Target, a SnoaL-like domain-containing protein from Actinomycetes: MNHQSIEASGIRNHAQQRATEDGRSQRQEQADWLDSLVPDPSEVPSLCDEPRFAELLRGIVADHAPHVFAIVQEYGERVDGRVAAWGMAFDERAEIVTVEGDVWMSLRSPEAALPNFRFGTRIRSRLVWFDRDAITSAAAECT

Starting minibinder, 64 residues: DSNVEIFLYRLAAKTGELTYLATVNDHEDIWDYLEALPNGDKLVVYIQDADGNIDEIIFSGRKR

Folding the sequences together gives this model.
């Protein structure tokens, strides 16, 4: 038993249970969806025509879409900046990938990522939300 | 900074086994452990603040 602290012991037990459940949960969710499907869809009438179906799918996507954000590293105090990572914020979790594409982070909130992109006192980090519609509208207004 | 403790674990992809690696106090140190991680494994990080609140970050690297 590692004697780092009482809290460290509890953390290890929690982490072990999560690792086991994570793998099983993903496979079970796909299996449940597959089990819910009819055996042969070729004999089942379509729900609607193609234009209406495409509209229904867009509605489903809109209902489940995450919010997009970036982690921006700031040099000094407003001296320079770079986009360091992109993320998707779901209701109670966030998924982030570095712009280099080599690291993926799973977190409970976007803000939890910020310390990982700070370095010393010179590199700060900011959370910046992306809204493509707002950018498009602002550009049209400026002409 | 004495306000956070960061507990680092390796999660083995093949077995699901969790192995304690280290406890650190600076988020900058996490990147070194991630760089050393075997391909496919994950780095499970627990961050405890001075009040005892625990947050979790899971890093997956594709470094080769």
């Amino acid at each position: 038993m590692n004697h780092q602290s009482i809290e460290a012991s509890g953390i290890r037990n929690h982490a072990q249970q999560r690792a086991t459940e994570d793998g099983r949960s993903q496979r079970q969710e796909q299996a449940d969806w597959l089990d819910s499907l009819v055996p042969d869809p070729s004999e089942v009438p379509s729900l609607c025509d193609e234009p209406r179906f495409a509209e229904l799918l867009r509605g489903i996507v809109a209902d489940h879409a995450p919010h997009v954000f970036a982690i921006v590293q700031e040099y000094g105090e407003r001296v320079d900046g770079r986009v360091a990572a992109w993320g998707m914020a779901f209701d109670e979790r966030a998924e982030i990938v570095t712009v280099e594409g080599d690291v993926w982070m799973s977190l409970r909130s976007p803000e939890a990522a910020l310390p990982n992109f700070r370095f010393g006192t010179r590199i700060r980090s900011r959370l910046v939300w992306f809204d493509r519609d707002a950018i498009t509208s602002a550009a049209a207004e400026c002409t | 900074d004495s306000n956070v403790e960061i507990f680092l674990y390796r999660l083995a992809a093949k077995t699901g086994e969790l192995t304690y690696l280290a406890t650190v106090n600076d988020h900058e140190d996490i990147w070194d452990y991630l760089e050393a991680l075997p391909n496919g494994d994950k780095l499970v990080v627990y961050i405890q603040d001075a009040d005892g609140n625990i947050d979790e970050i899971i890093f997956s690297g594709r470094k080769r």

The site has three parts. The binder's fourth strand and the loop after it pair with the target's backbone at D102, W104 and S106. The binder's helix sets H27, E28, W31 and L34 against a patch formed by target V103 and the stretch from P115 to G120. Finally, the binder's sheet, including Y9, L18 and Y46, covers a target helix around I11, H14 and A15.

All structures and outcomes here are computed, so each verdict reflects a predicted interface and not a measured affinity. Each design is made from the best one so far, which I call the parent, and mutations always refer to the binder.

## Design 1: K63R

K63R is predicted to make no real difference to binding. K63 sits in the binder's C-terminal loop without a consistent partner, and arginine only grazes target D102. The swap keeps the positive charge and adds little contact, which may be why it is neutral. The parent keeps K63.

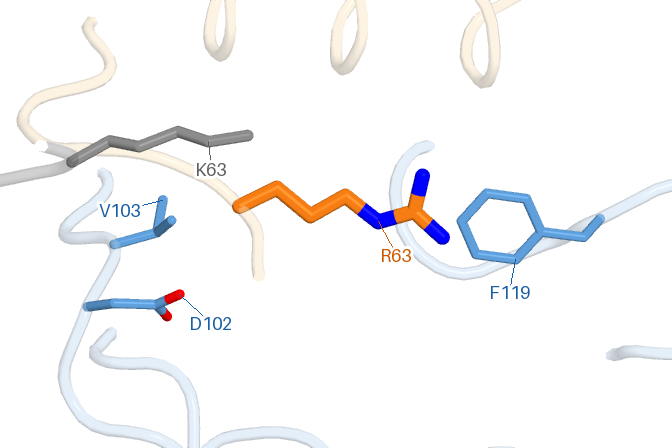
K63R near target D102, V103 and F119, with the old side chain in gray, the new one in orange and the target's residues in blue. Throughout, dashed lines are the polar contacts of just the one model drawn; the text goes by what most predictions agree on, which may be fewer bonds.

## Design 2: E28D

E28D is likely detrimental to binding, relative to the parent. From the binder's helix, E28 rests against target F119 and hydrogen bonds to the backbone of G120. Aspartate loses that bond and only skims target R118 and F119. It has the same charge but one methylene less, so reach seems to be what matters. E28 stays.

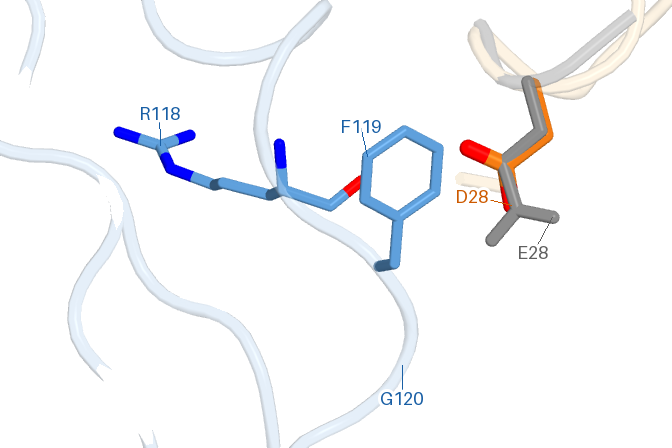
E28D beside target R118, F119 and G120.

## Design 3: G16N

The G16N mutant is expected to bind about as well as the parent. G16, in the second strand, hydrogen bonds through its backbone to target Q16, and asparagine does the same. The added side chain appears tolerated but finds no new partner, and it is not carried forward.

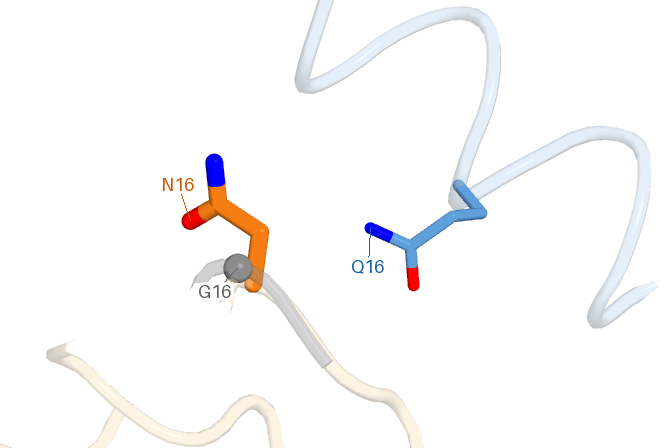
G16N with target Q16.

## Design 4: D55S

D55S comes out as a large predicted regression from the parent. D55, in the fourth strand, makes only glancing contact with target R108 and A112, yet with serine the binder can no longer be placed reliably. Losing a negative charge near that arginine is a plausible cause, since electrostatic attraction does not need tight packing. D55 is retained.

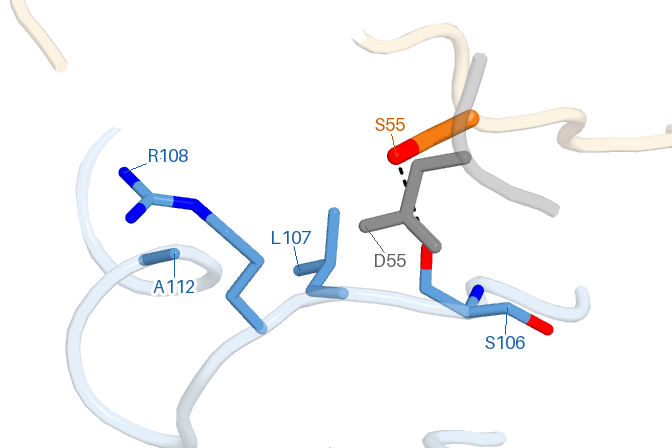
D55S with target S106, L107, R108 and A112.

## Design 5: L11I, L34M, Q48Y, S60F

The model suggests that L11I, L34M, Q48Y and S60F together severely hinder recognition of the target. In the parent, L34 leans on target V103 and S60 pairs with the backbone of target W104, while L11 and Q48 are peripheral. The mutant has no convincing bound arrangement. A phenyl ring at 60 might crowd the paired strands, but no mutation is isolated, and all four are dropped.

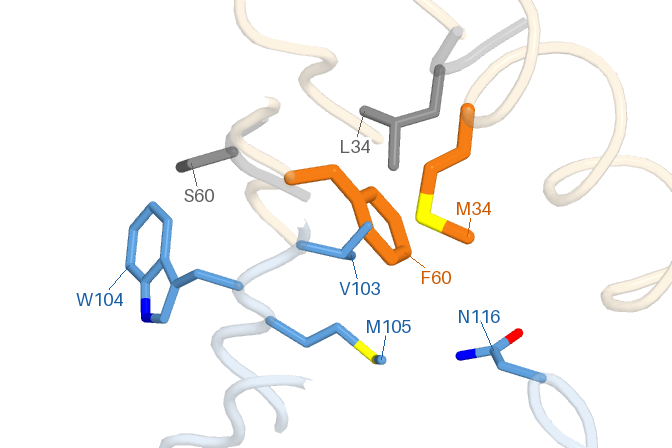
S60F and L34M with target V103, W104, M105 and N116.

## Design 6: I58N

With I58N in place, the binder is predicted to fall far short of the parent. I58 pairs backbone to backbone with target S106, and with asparagine the docking becomes uncertain. A side chain can matter even when the contact is through the main chain: β-branched isoleucine favors an extended strand, whereas asparagine is polar and a poor strand former. That may be the cost here, and I58 stays.

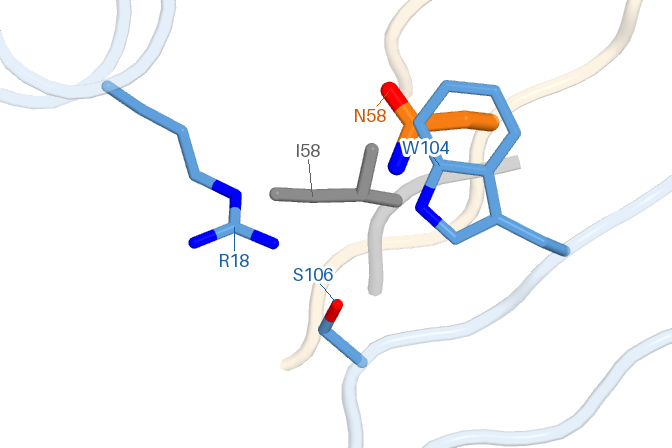
I58N with target R18, W104 and S106.

## Design 7: F59W

F59W improves predicted binding. F59, in the fourth strand, lies against target M105, and the larger indole keeps that contact while reaching N116, apparently bridging the target's strand and the adjacent helix. Elsewhere, binder D55 gains a salt bridge to target R108 and binder I57 meets target A112, though binder G16 loses its bond to target Q16. This becomes the parent.

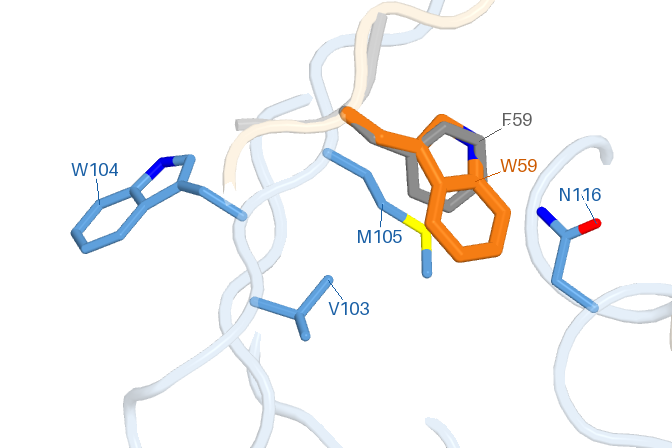
F59W with target V103, W104, M105 and N116.

## Design 8: H27E, L34K, E56Q

H27E, L34K and E56Q together are likely very detrimental to binding. In the parent, H27 rests on target P115 and N116, L34 covers target V103, and E56 brushes target residues 106 to 108. No dependable complex emerges for the mutant. Placing charges against proline and valine could be costly, although the three effects cannot be separated. None is kept.

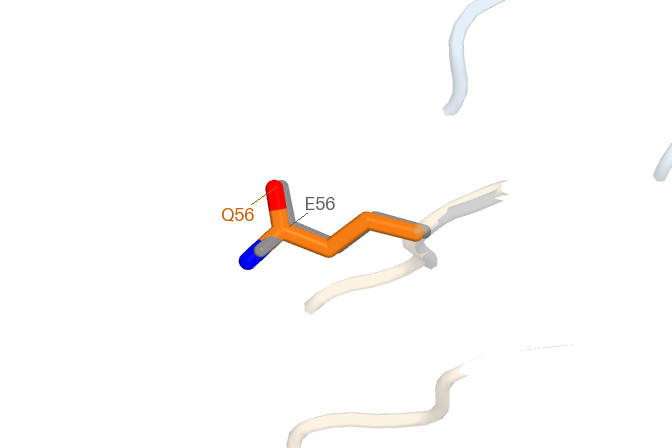
E56Q overlaid on the parent's pose, with no target residue close enough to draw.

## Design 9: Q48K

The Q48K mutant is predicted to bind far less avidly than the parent. Q48, in the third strand, has no persistent contact with the target, yet lysine leaves the binding mode unresolved. The contacts do not explain this result. The parent keeps Q48.

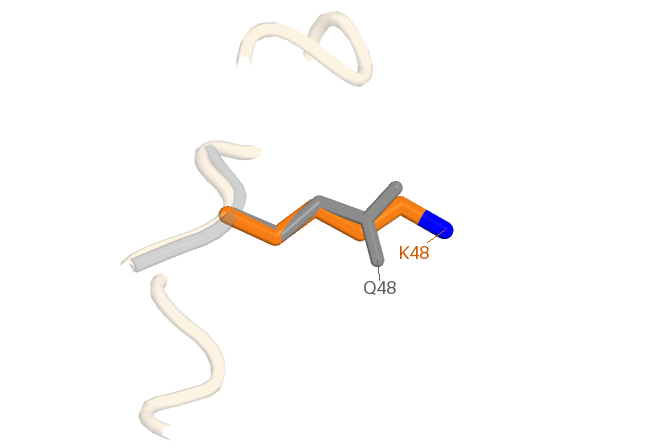
Q48K overlaid on the parent's pose, with no target residue in drawing range.

## Design 10: H27Y, W59F, R64N

H27Y, W59F and R64N amount to a steep computed regression. The set alters the helix contact with target P115 and N116, removes the indole spanning target M105 and N116, and changes a tail residue near target E100. Undoing F59W probably costs something, but the starting design docks with F59, so that alone hardly explains why this one fails to settle. The parent stands.

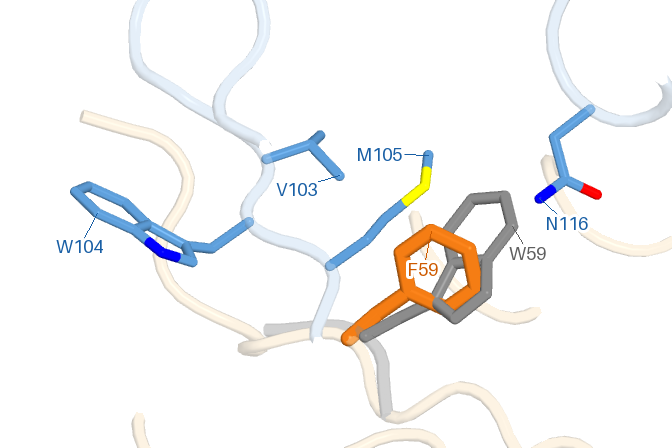
W59F overlaid on the parent's pose, with target V103, W104, M105 and N116.

## Design 11: H27F, E56D, I58L

The model suggests that H27F, E56D and I58L greatly impair recognition. Phenylalanine removes the polar ring atoms beside target P115 and N116, while the other two mutations fall in the strand that pairs with target S106. Both lower strand propensity, which could contribute to the lack of a credible pose, but the blame cannot be assigned. The set is discarded.

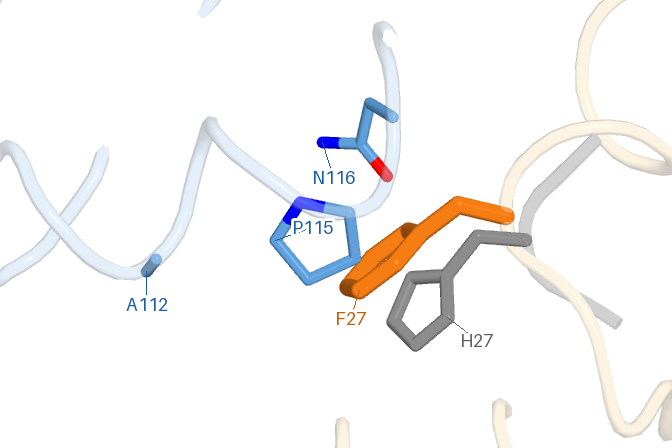
H27F overlaid on the parent's pose, with target A112, P115 and N116.

## Design 12: I58L

With I58L alone, the modelled binder underperforms the parent. Leucine preserves the backbone bond to target S106, but neighboring binder I57 loses its contact with target A112. The two side chains are isomers, so this points to shape: moving the branch away from the β carbon may shift how the strand lies. I58 is retained.

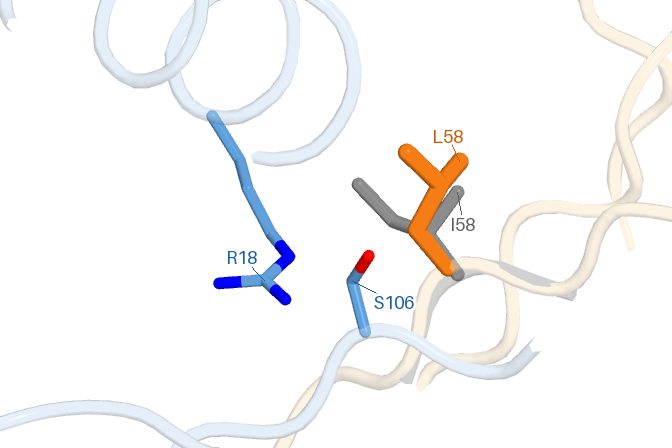
I58L with target R18 and S106, the old binder overlaid on the new pose.

## Design 13: D1E, H27S, D55F, I58R

D1E, H27S, D55F and I58R make predicted binding much worse. D1 is marginal to the interface, but serine removes the ring lying on target P115 and N116, phenylalanine cannot form the salt bridge to target R108, and arginine replaces the isoleucine opposite target S106. Any of these could account for the unreliable docking. The parent is unchanged.

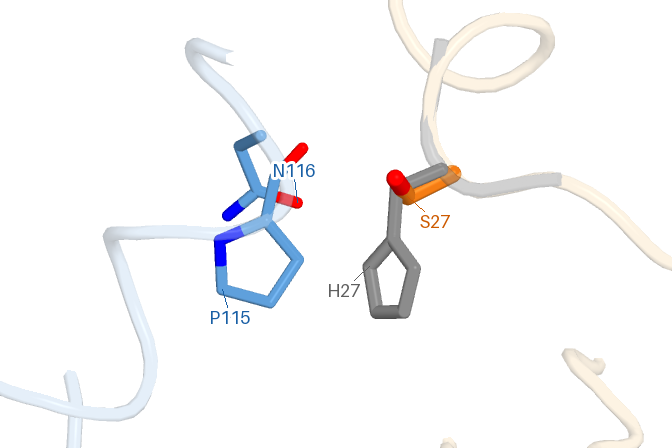
H27S overlaid on the parent's pose, with target P115 and N116.

## Design 14: H27Y, E28A, W59F, R64N

H27Y, E28A, W59F and R64N are expected to be highly detrimental. This is design 10 plus an alanine that lacks the reach and the carboxylate E28 uses at target F119 and G120. Again no clear binding mode appears, and since the other three mutations already do that, we learn little about E28A. Nothing carries forward.

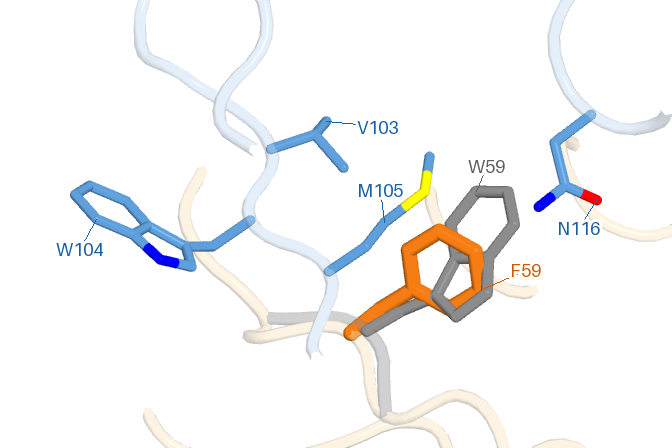
W59F near target V103, W104, M105 and N116, overlaid on the parent's pose.

## Design 15: W31M, I58T, R62K, R64M

The mutant with W31M, I58T, R62K and R64M should, by the model, bind far less avidly. Binder W31 nestles among target V103, M105, N116, F117 and F119 and hydrogen bonds to the N116 backbone. Methionine has neither the broad ring nor its NH, making it a natural suspect for the loss of a defined pose. However, I58 and R62 pair with target S106 and D102, so the cause stays open. All four are dropped.

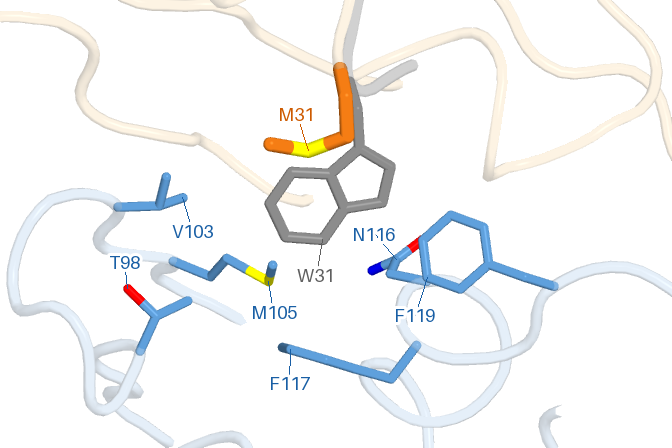
W31M overlaid on the parent's pose, with target T98, V103, M105, N116, F117 and F119.

## Design 16: I58M

I58M registers as a major predicted step back. The parent's pairing with target S106 gives way to a complex too uncertain to interpret. Methionine is hydrophobic but flexible and unbranched, so together with asparagine and leucine it suggests that this position needs isoleucine's particular shape. I58 stays.

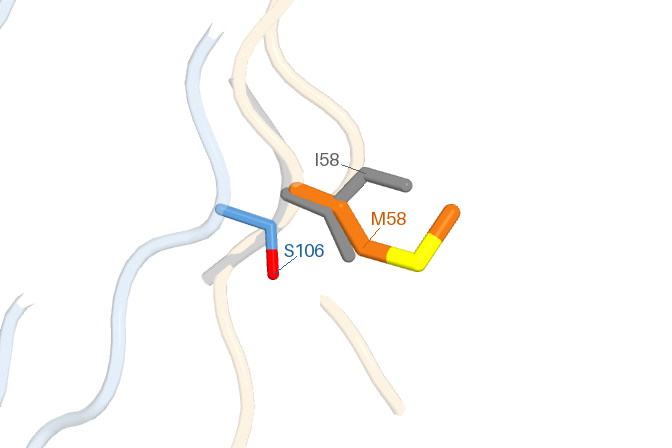
I58M overlaid on the parent's pose, with target S106.

## Design 17: L34F, G61E, R64K

The model suggests that L34F, G61E and R64K enhance recognition. F34 sits on target V103 as leucine does, while E61 and K64 only graze target D102. The gains appear elsewhere, with binder Y9 hydrogen bonding to the backbone of target A8 and binder L18 meeting target R12. That may reflect a small reseating of the binder, for which no single mutation can be credited. All three enter the parent.

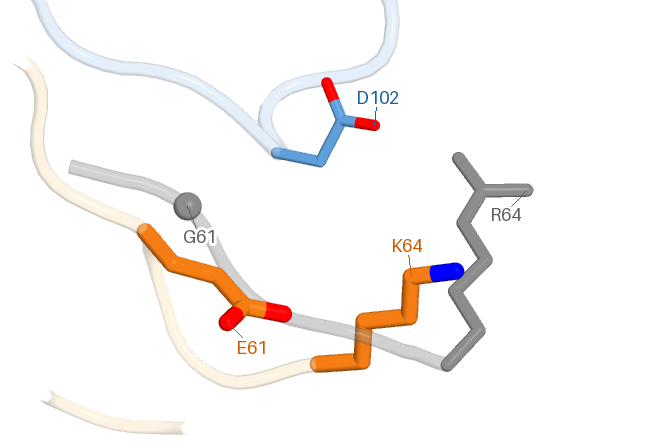
R64K and G61E with target D102, the old binder overlaid on the new pose.

## Design 18: Y9Q, E28T, Y46M, I58Q

With Y9Q, E28T, Y46M and I58Q, the binder is predicted to trail the parent by a wide margin. The two tyrosines cover target I11, R12, H14 and A15 and bond to that helix's backbone, E28 holds target F119 and G120, and I58 pairs with target S106. Disturbing all three parts of the site at once plausibly explains why no trustworthy pose remains. The parent stands.

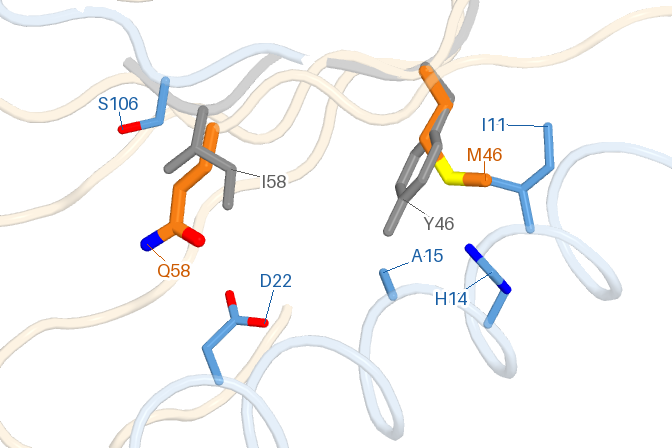
I58Q and Y46M overlaid on the parent's pose, with target I11, H14, A15, D22 and S106.

## Design 19: H27Y, F34L, D51A, D55E

H27Y, F34L, D51A and D55E together improve predicted binding. Y27 keeps a ring on target P115 and N116, L34 returns to target V103, and position 51 remains off the interface. E55 rests on target A112 in place of the salt bridge to R108. Binder F7 also loses contact with target E7, and binder E61 approaches the like-charged target D102, so the contacts do not readily explain the gain. H27Y, present in designs 10 and 14, is evidently acceptable in this company. All four are kept.

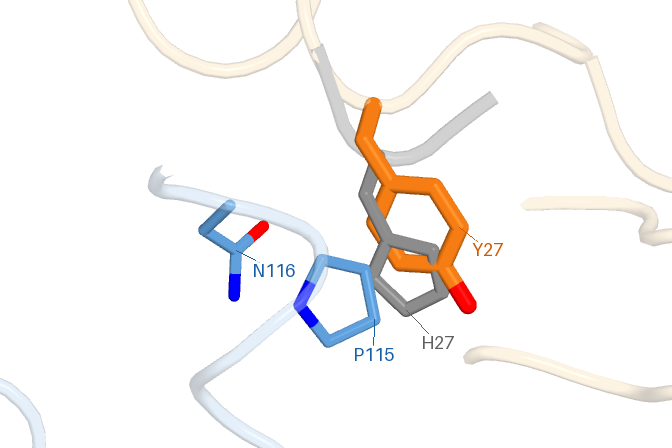
H27Y with target P115 and N116.

## The final design

The best overall is design 19: DSNVEIFLYRLAAKTGELTYLATVNDYEDIWDYLEALPNGDKLVVYIQDAAGNIEEIIWSERKK

It differs from the start by H27Y, D51A, D55E, F59W, G61E and R64K, and is predicted to bind far better, with a confidently modelled interface.

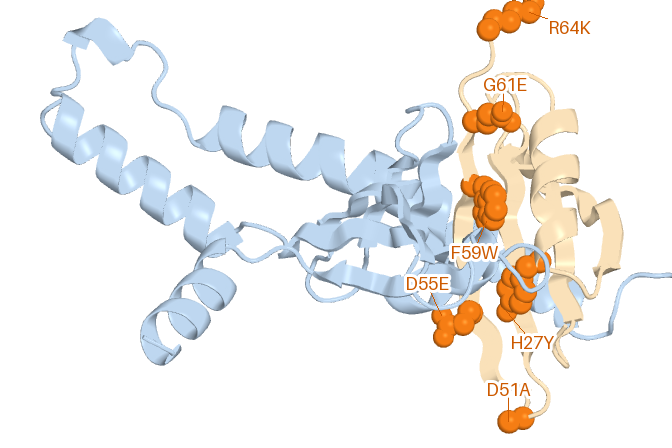
The final complex, with the target in pale blue, the binder in pale orange and the side chains that differ from the start as orange spheres.

The predictions favor a binder whose residues 58, 60 and 62 pair with the backbone of target S106, W104 and D102. Isoleucine is preferred at 58, where it also contacts target R18 in the final model. Tryptophan at 59, spanning target M105 and N116, is the only improvement traced to a single mutation. Nearby, the models support a hydrophobic I57 against target L107, an acidic residue at 55, and E56 in a salt bridge with target R18.

On the binder's helix, the favored arrangement is a ring at 27 over target P115, a full-length glutamate at 28 reaching target G120, tryptophan at 31 in the hydrophobic patch, and leucine or phenylalanine at 34 on target V103. On its sheet, Y9 and Y46 cover the target helix around I11. The case for these tyrosines and W31 rests on their contacts and on combined mutations only.

The predictions argue against shortening E28, swapping the acid at 55 for serine, putting lysine at 48, or replacing I58, even with something as similar as leucine.